Mutations in an antibody Fv against a Bacillota single-stranded DNA-binding protein

Target: MNNVCMSGRLAVVPEIKITKSGKEVVNATIAINRNRKDANGARIADFFDFTVWGQTAEYLAKFADKGARIEISGALRQQKYTNVAGQIVYSVYIEVGSLEIIDYKENKENKAESKPASSDGPNYLTGAPVDIPDDGMPF

Starting Fv, numbered sequentially along each chain: VH: QVQLQQSGAELMKPGASVKISCKSTGYTFTDGRMEWIKQRPGHGLEWIGEIFTFNGFTNYNEKFKGKATFTADTSSNTAYMQLSSLTFEDSAVYYCARVDYSDNPGSMAYWGQGTSVTVSS VL: DIVMTQSPSSLSASLGGRVTITCKASQDIKKYLGWYQHRPGKGPRLLIHYASILHPGIPSRFSGGGSGRDYSFNISNLEPEDIATYYCLQHLRHSTFGGGTKLEIK

The two are predicted to dock like this:
């Protein structure tokens, strides 16, 4: 049995790429906080590369921003490549079978907004919430 | 080989609702994304929205939120669009189209024949 | 939403000739753009995906290109079957058709 299930945050902007065979793919990274901090009080996170294909890839790319909470399940895969220094490198990634976006992209209706400088304090005029920063993410 | 067969023409009264079906054959229904398109007489093509068949997630053009509702039935390989509170501006030909991820990334490779909806008093 | 400005709205050309149709997006659409043909009495069909990739079964006299906000579509060696309305479609997030280009052949 080869099965991985993770809940975490998207560590990169998801971007669709087209393979030579014409298939859609997204290569991305999930950041997963450990339930502890290092000696300096900073949160510890693990980063795992994953690959999604086809419809799932387009779903992710269309509806998730960097930092979005996602859930993935899939299988661990190993790949081998030669780096620019000529060394053989083995890497592990998750081939995703299912993915759920928890935090969808906000609809930003208009960004032709030129900002009058009359704002005083938190900008409530856009309706954007004042959120706690995602301080569990190293990015 | 992939075929999308839409339900037949509809003659409707203002204020009514109509449900258009789009049946897929020759492909695994859950492997593709279904798109819905409107064309009024004398006008170009207008995107209504889409349904991701593997998880049921829907994405609507803002203009059609509250007007159109997408569903899918995987047991019958059929996608549906319901149009509510019909007005004369809803008179159009409606297409379903399928995005196939094998060799046409993000683009509508397969189209239904269209369903004419006419709204008149 | 992303606005697609398609030009020209109509054009007329001779058999065997060449035509060019353009689409300009209101923002970078990262080549998430397809070109479609809608012939009279037929359903629409896909010609080009990802701005420049020819859909299987489409003759090589159709071509596309561009990036960012600016995209073009070309038909060479025009044939009578090319009488149609042509549309670009961006699909970055929501999808938007261009206004269409009606092609006539004299």
């Amino acid at each position: 049995m080869n099965n991985v299930c993770m809940s975490g945050r998207l560590a990169v902007v998801p971007e669709i790429k087209i393979t030579k065979s014409g298939k859609e793919v997204v290569n991305a990274t999930i950041a997963i906080n450990r339930n502890r901090k290092d000696a300096n009080g900073a949160r510890i996170a693990d980063f795992f590369d994953f690959t999604v294909w086809g419809q799932t890839a387009e779903y992710l790319a269309k509806f998730a921003d960097k930092g979005a909470r996602i859930e993935i399940s899939g299988a661990l895969r190993q790949q081998k490549y030669t780096n620019v220094a000529g060394q053989i490198v083995y890497s592990v990634y998750i081939e995703v079978g299912s993915l759920e976006i928890i935090d969808y992209k906000e609809n930003k209706e208009n960004k032709a907004e030129s900002k009058p400088a009359s704002s005083d304090g938190p900008n409530y005029l856009t309706g954007a919430p004042v959120d706690i920063p995602d301080d569990g993410m190293p990015f | 080989q992939v075929q999308l067969q839409q339900s037949g023409a509809e003659l409707m009264k203002p204020g009514a609702s109509v449900k258009i079906s789009c049946k897929s054959t020759g492909y695994t229904f859950t492997d593709g994304r279904m798109e819905w398109i409107k064309q009024r007489p004398g006008h170009g093509l207008e995107w209504i929205g889409e349904i991701f068949t593997f998880n049921g997630f829907t994405n609507y053009n803002e203009k059609f939120k509250g007007k159109a509702t997408f569903t899918a039935d995987t047991s019958s390989n059929t996608a549906y669009m319901q149009l509510s509170s019909l007005t004369f501006e809803d008179s159009a030909v409606y297409y379903c189209a399928r995005v196939d991820y094998s060799d046409n990334p993000g683009s509508m490779a397969y189209w239904g024949q269209g369903t004419s909806v006419t709204v008149s008093s | 939403d992303i606005v697609m400005t398609q030009s020209p709205s109509s054009l007329s050309a001779s058999l065997g000739g060449r035509v060019t149709i353009t689409c300009k997006a209101s923002q970078d659409i990262k080549k998430y753009l397809g070109w479609y043909q809608h012939r009279p009495g037929k359903g629409p069909r896909l010609l080009i995906h990802y701005a420049s990739i020819l859909h299987p079964g489409i003759p090589s006299r159709f071509s596309g290109g561009g990036s960012g906000r600016d995209y073009s579509f070309n038909i060479s060696n025009l044939e009578p079957e090319d009488i149609a309305t042509y549309y670009c479609l961006q699909h970055l997030r929501h999808s938007t058709f261009g206004g269409g280009t009606k092609l006539e052949i004299k």

All structures and outcomes here are computed predictions, and no binding has been measured.

1. How does VH F52T/F57L with VL H91W compare with the starting Fv, the first template? Prediction: It ranks far lower. In the template's CDR-H2, VH Phe52 lies against target Gln55, Glu58, Tyr59 and Phe63, and VH Phe57 against target Tyr59, Phe63 and Tyr104. VL His91 only grazes target Glu58 and Lys62. The variant cannot be placed reliably. Lost aromatic surface or crowding by tryptophan could be responsible.

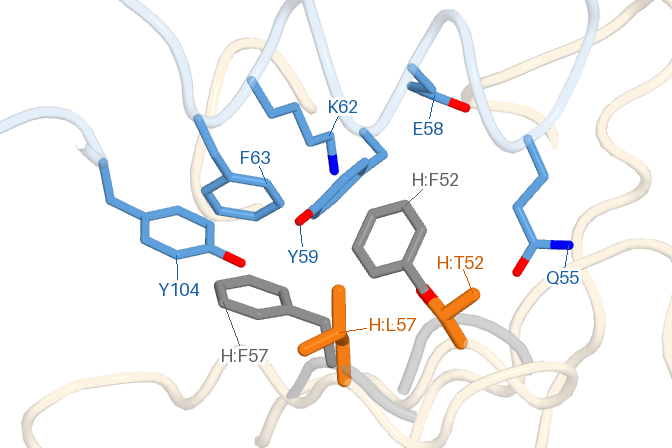
VH F52T/F57L overlaid on the template pose near target Glu58, Tyr59 and Phe63, with old side chains gray, new ones orange and target residues blue. The close-ups each come from a single predicted structure, whose polar contacts are dashed; only those that persist from model to model count as bonds in the text.

2. What does VH N55Y do? Prediction: The effect is strongly negative, and the template stays. VH Asn55, in CDR-H2, makes only glancing contact with target Tyr59. With tyrosine, the binding arrangement becomes uncertain. The larger ring may not fit the loop as it stands, but the contacts do not establish a cause.

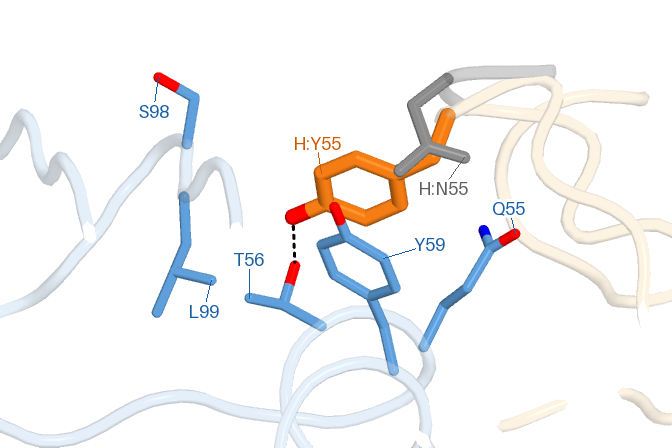
VH N55Y near target Gln55, Thr56 and Tyr59.

3. How does VH T58A fare? Prediction: It is tolerated, with about the same rank, and is not kept. Neither residue at this CDR-H2 position contacts the target consistently, which probably explains the indifference. VH Phe52 gains contact with target Lys62, without evident benefit.

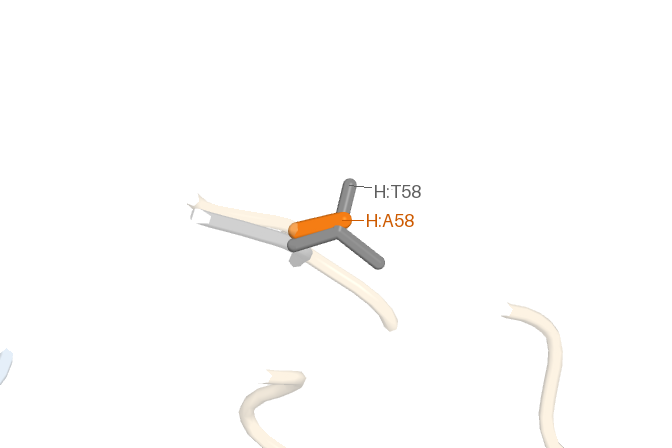
VH T58A, with no target residue close enough to show.

4. What follows from VH E50D/S102T with VL I53V? Prediction: The combination is severely damaging and is dropped. In the template, VH Glu50 forms a salt bridge with target Lys62. VH Ser102 brushes target Ser21, Gly22 and Lys23, and VL Ile53 brushes target Ile18. No dependable model of the variant complex emerges. Aspartate keeps the charge but may be too short for the bridge, although that mutation is not tested alone.

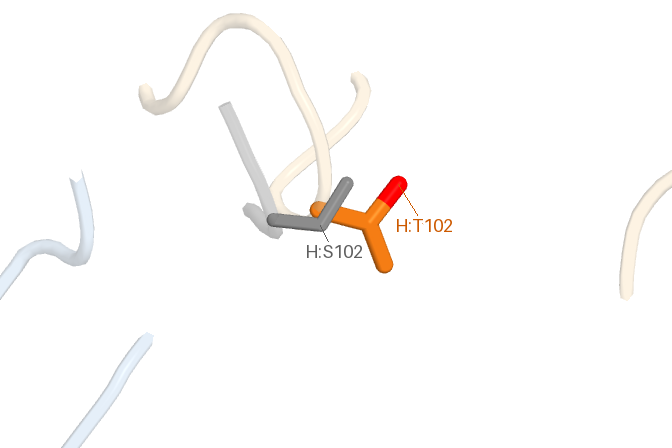
VH S102T, with no target residue in drawing range.

5. Where does VH F52V with VL R93K rank? Prediction: Far below the template, which is retained. Valine removes the VH Phe52 ring from the target helix bearing Glu58 and Tyr59. VL Arg93, in CDR-L3, has a backbone-mediated hydrogen bond with target Lys62 and rests against the like-charged target Lys105. The variant's placement is unresolved. As in variant 1, losing the ring is a plausible but unproven cause.

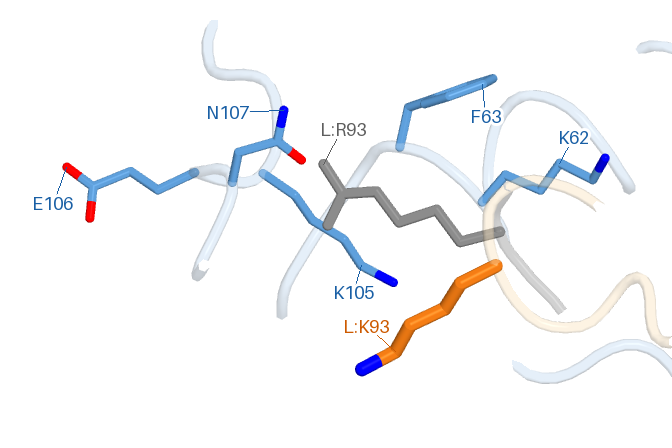
VL R93K superimposed on the template pose near target Lys62, Phe63 and Lys105.

6. What is the effect of VH N55Y/F57A with VL Y32F? Prediction: It is positive, and this variant becomes the template. VH Tyr55 lies against target Gln55 and Tyr59 and hydrogen-bonds to target Thr56. VH Ala57 still touches target Tyr59 and Phe63 but no longer Tyr104. VL Phe32 gives up a hydrogen bond to the target Ile16 backbone while extending its contact to target Lys17 and Ile18. The pose shifts, costing VH Thr53 and Phe54 their contacts with target Gln55. Since N55Y alone ranks far lower, context matters: the small Ala57 may make room for the new ring.

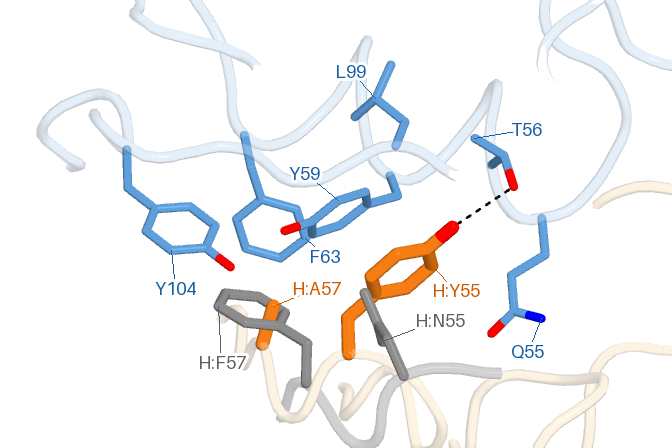
VH N55Y/F57A near target Gln55, Thr56, Tyr59 and Phe63.

7. How does the complex respond to VH G32S/Y101M with VL R93E? Prediction: It is greatly destabilized, so the template stands. VH Tyr101, in CDR-H3, covers target Gly54, Gln55 and Glu58 and hydrogen-bonds to Glu58, a bond methionine cannot reproduce. Serine adds bulk at VH Gly32 beside target Gln55, and glutamate reverses the charge of VL Arg93 beside target Lys62. The variant has no trustworthy pose, and any of these mutations could contribute.

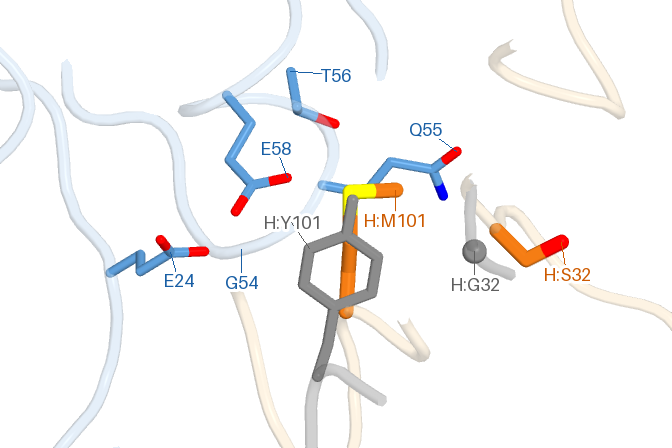
VH G32S/Y101M laid over the template pose near target Gly54, Gln55 and Glu58.

8. What happens with VH F52Y? Prediction: The variant ranks higher and is the new template. The ring keeps its contacts with target Gln55, Glu58, Lys62 and Phe63, loses Tyr59, and now hydrogen-bonds to Glu58 and Lys62. The added hydroxyl is the only chemical change, and it probably helps by giving these charged residues a polar partner while preserving the aromatic surface.

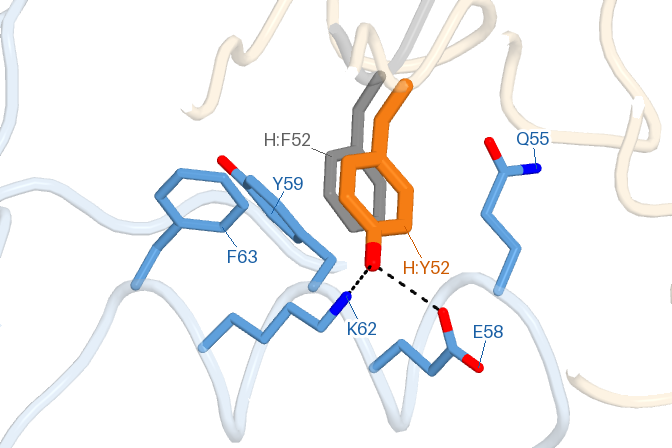
VH F52Y among target Gln55, Glu58, Tyr59, Lys62 and Phe63.

9. How does VH Y55N/G106R compare? Prediction: It ranks much worse and is set aside. VH Asn55 loses the tyrosine's packing and its hydrogen bond to target Thr56, merely skimming target Tyr59 and Tyr104. In CDR-H3, VH Arg106 forms salt bridges with target Glu24 and Glu58, which glycine only approached, but comes near the positive target Lys62. The pose shifts, and VH Tyr52 leaves target Gln55. The new bridges apparently do not offset these costs.

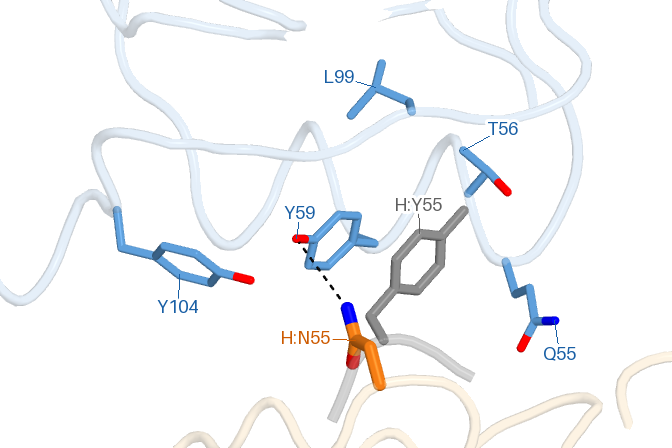
VH Y55N near target Gln55, Thr56, Tyr59 and Tyr104.

10. What comes of VH D31S with VL K30I/H55Q? Prediction: The effect is roughly neutral, and the template is unchanged. VH residue 31 grazes target Gln55 either way, and VL residue 55 has no consistent contact. VL Ile30 trades the lysine's salt bridge with target Glu15 for light contact with target Ile16, suggesting that this bridge is dispensable.

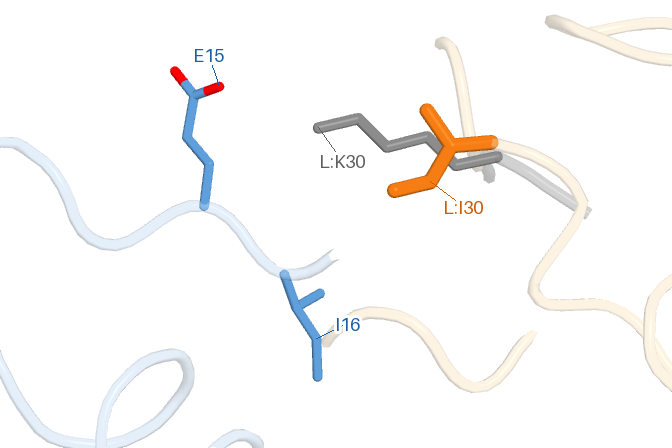
VL K30I beside target Glu15 and Ile16.

11. What does VH T58A do in the current template? Prediction: The rank hardly moves, and the mutation is not adopted. Threonine and alanine both just reach target Phe63, so the side chain seems to contribute little.

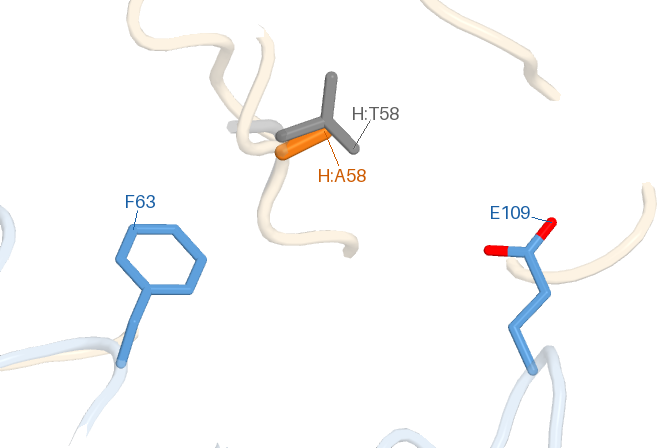
VH T58A near target Phe63 and Glu109.

12. How does VH D31S/N104T/P105V fare? Prediction: It is advantageous and replaces the template. VH Ser31 still grazes target Gln55, while VH Thr104 gains light contact with target Glu24. Where VH Pro105 only skimmed target Gly22, valine settles against Gly22 and Ile18. Backbone hydrogen bonds also appear from VH Thr53 and Phe54 to target Gln55, and from VH Gly106 to target Glu24, while VL Arg93 loses one to target Ala61. Better hydrophobic fit in CDR-H3 may explain the gain, though no mutation is isolated.

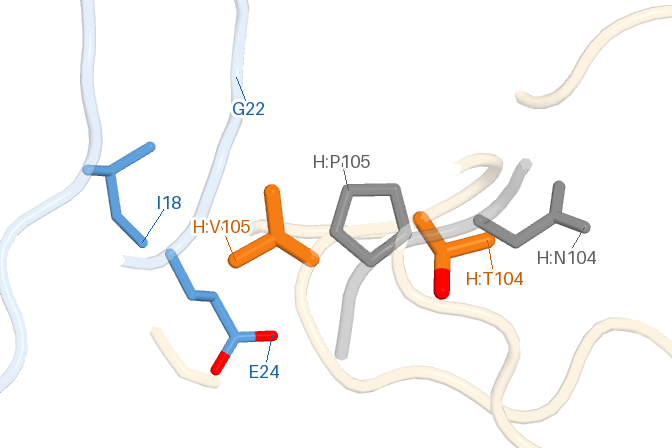
VH N104T/P105V near target Ile18, Gly22 and Glu24.

13. What results from VH Y55L/Y101I with VL F32L? Prediction: The complex is strongly destabilized, and the template remains. In the template, VH Tyr55 and Tyr101 hydrogen-bond to target Thr56 and Glu58 respectively, and VL Phe32 covers target Ile16 and Ile18. The aliphatic replacements lack both flat rings and hydroxyls, and their contacts cannot be modelled with confidence. Hydrophobicity alone seems insufficient for this set of positions.

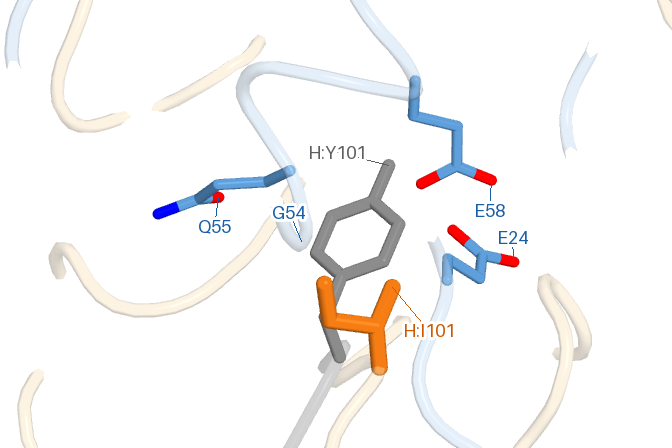
VH Y101I near target Glu24, Gly54, Gln55 and Glu58.

14. Where does VH T58A with VL Y50G rank? Prediction: Higher, and both mutations are kept. VH Ala58 still just reaches target Phe63. In CDR-L2, VL Gly50 gives up the tyrosine's contact with target Ile18, but VL Phe32 gains target Lys17 and Glu24, and VL Lys30 hydrogen-bonds to the target Ile16 backbone. VH Thr53 and Phe54 lose their bonds to target Gln55. T58A alone is neutral in earlier templates, so Y50G is the likelier contributor, perhaps by letting CDR-L1 settle closer.

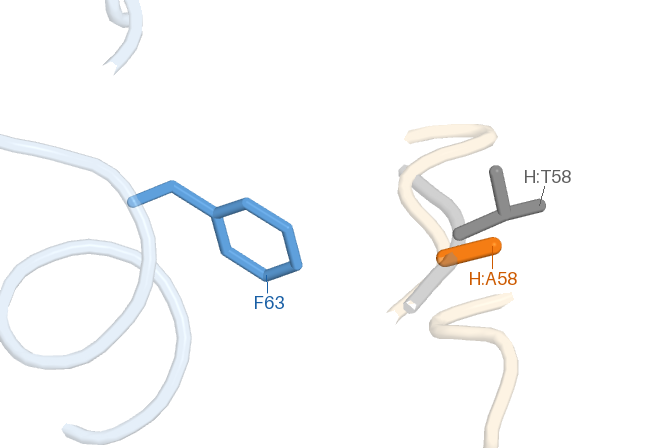
VH T58A near target Phe63.

Variant 14 is the best design overall, ranking far above the start with a confidently predicted interface. It carries VH D31S/F52Y/N55Y/F57A/T58A/N104T/P105V and VL Y32F/Y50G.

Final Fv: VH: QVQLQQSGAELMKPGASVKISCKSTGYTFTSGRMEWIKQRPGHGLEWIGEIYTFYGAANYNEKFKGKATFTADTSSNTAYMQLSSLTFEDSAVYYCARVDYSDTVGSMAYWGQGTSVTVSS VL: DIVMTQSPSSLSASLGGRVTITCKASQDIKKFLGWYQHRPGKGPRLLIHGASILHPGIPSRFSGGGSGRDYSFNISNLEPEDIATYYCLQHLRHSTFGGGTKLEIK

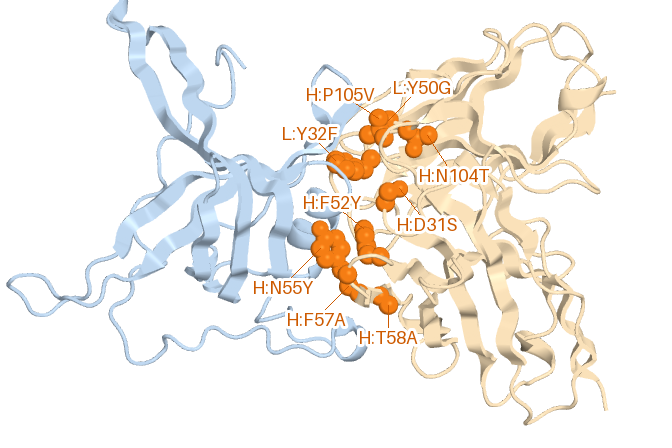
The final complex, with the target pale blue, the Fv pale orange and mutated side chains as orange spheres.

Along the target helix from Gln55 to Phe63, the predictions favor aromatic rings with hydroxyls: VH Tyr52 for target Glu58 and Lys62, VH Tyr101 for target Glu58, and VH Tyr55 for target Thr56, the last only in designs that also have VH Ala57 and VL Phe32. Salt bridges from VH Arg33 to target Glu58 and VH Glu50 to target Lys62 persist in the best design. Around target Ile16 and Ile18, the predictions favor nonpolar VL Phe32 and VH Val105, with glycine at VL 50. VH 31 and 58 appear permissive.

The predictions argue against replacing the rings at VH 52 or 101 with nonaromatic side chains, shortening VH Glu50, altering VL Arg93 or placing arginine at VH 106, although each of these is tested only alongside other mutations.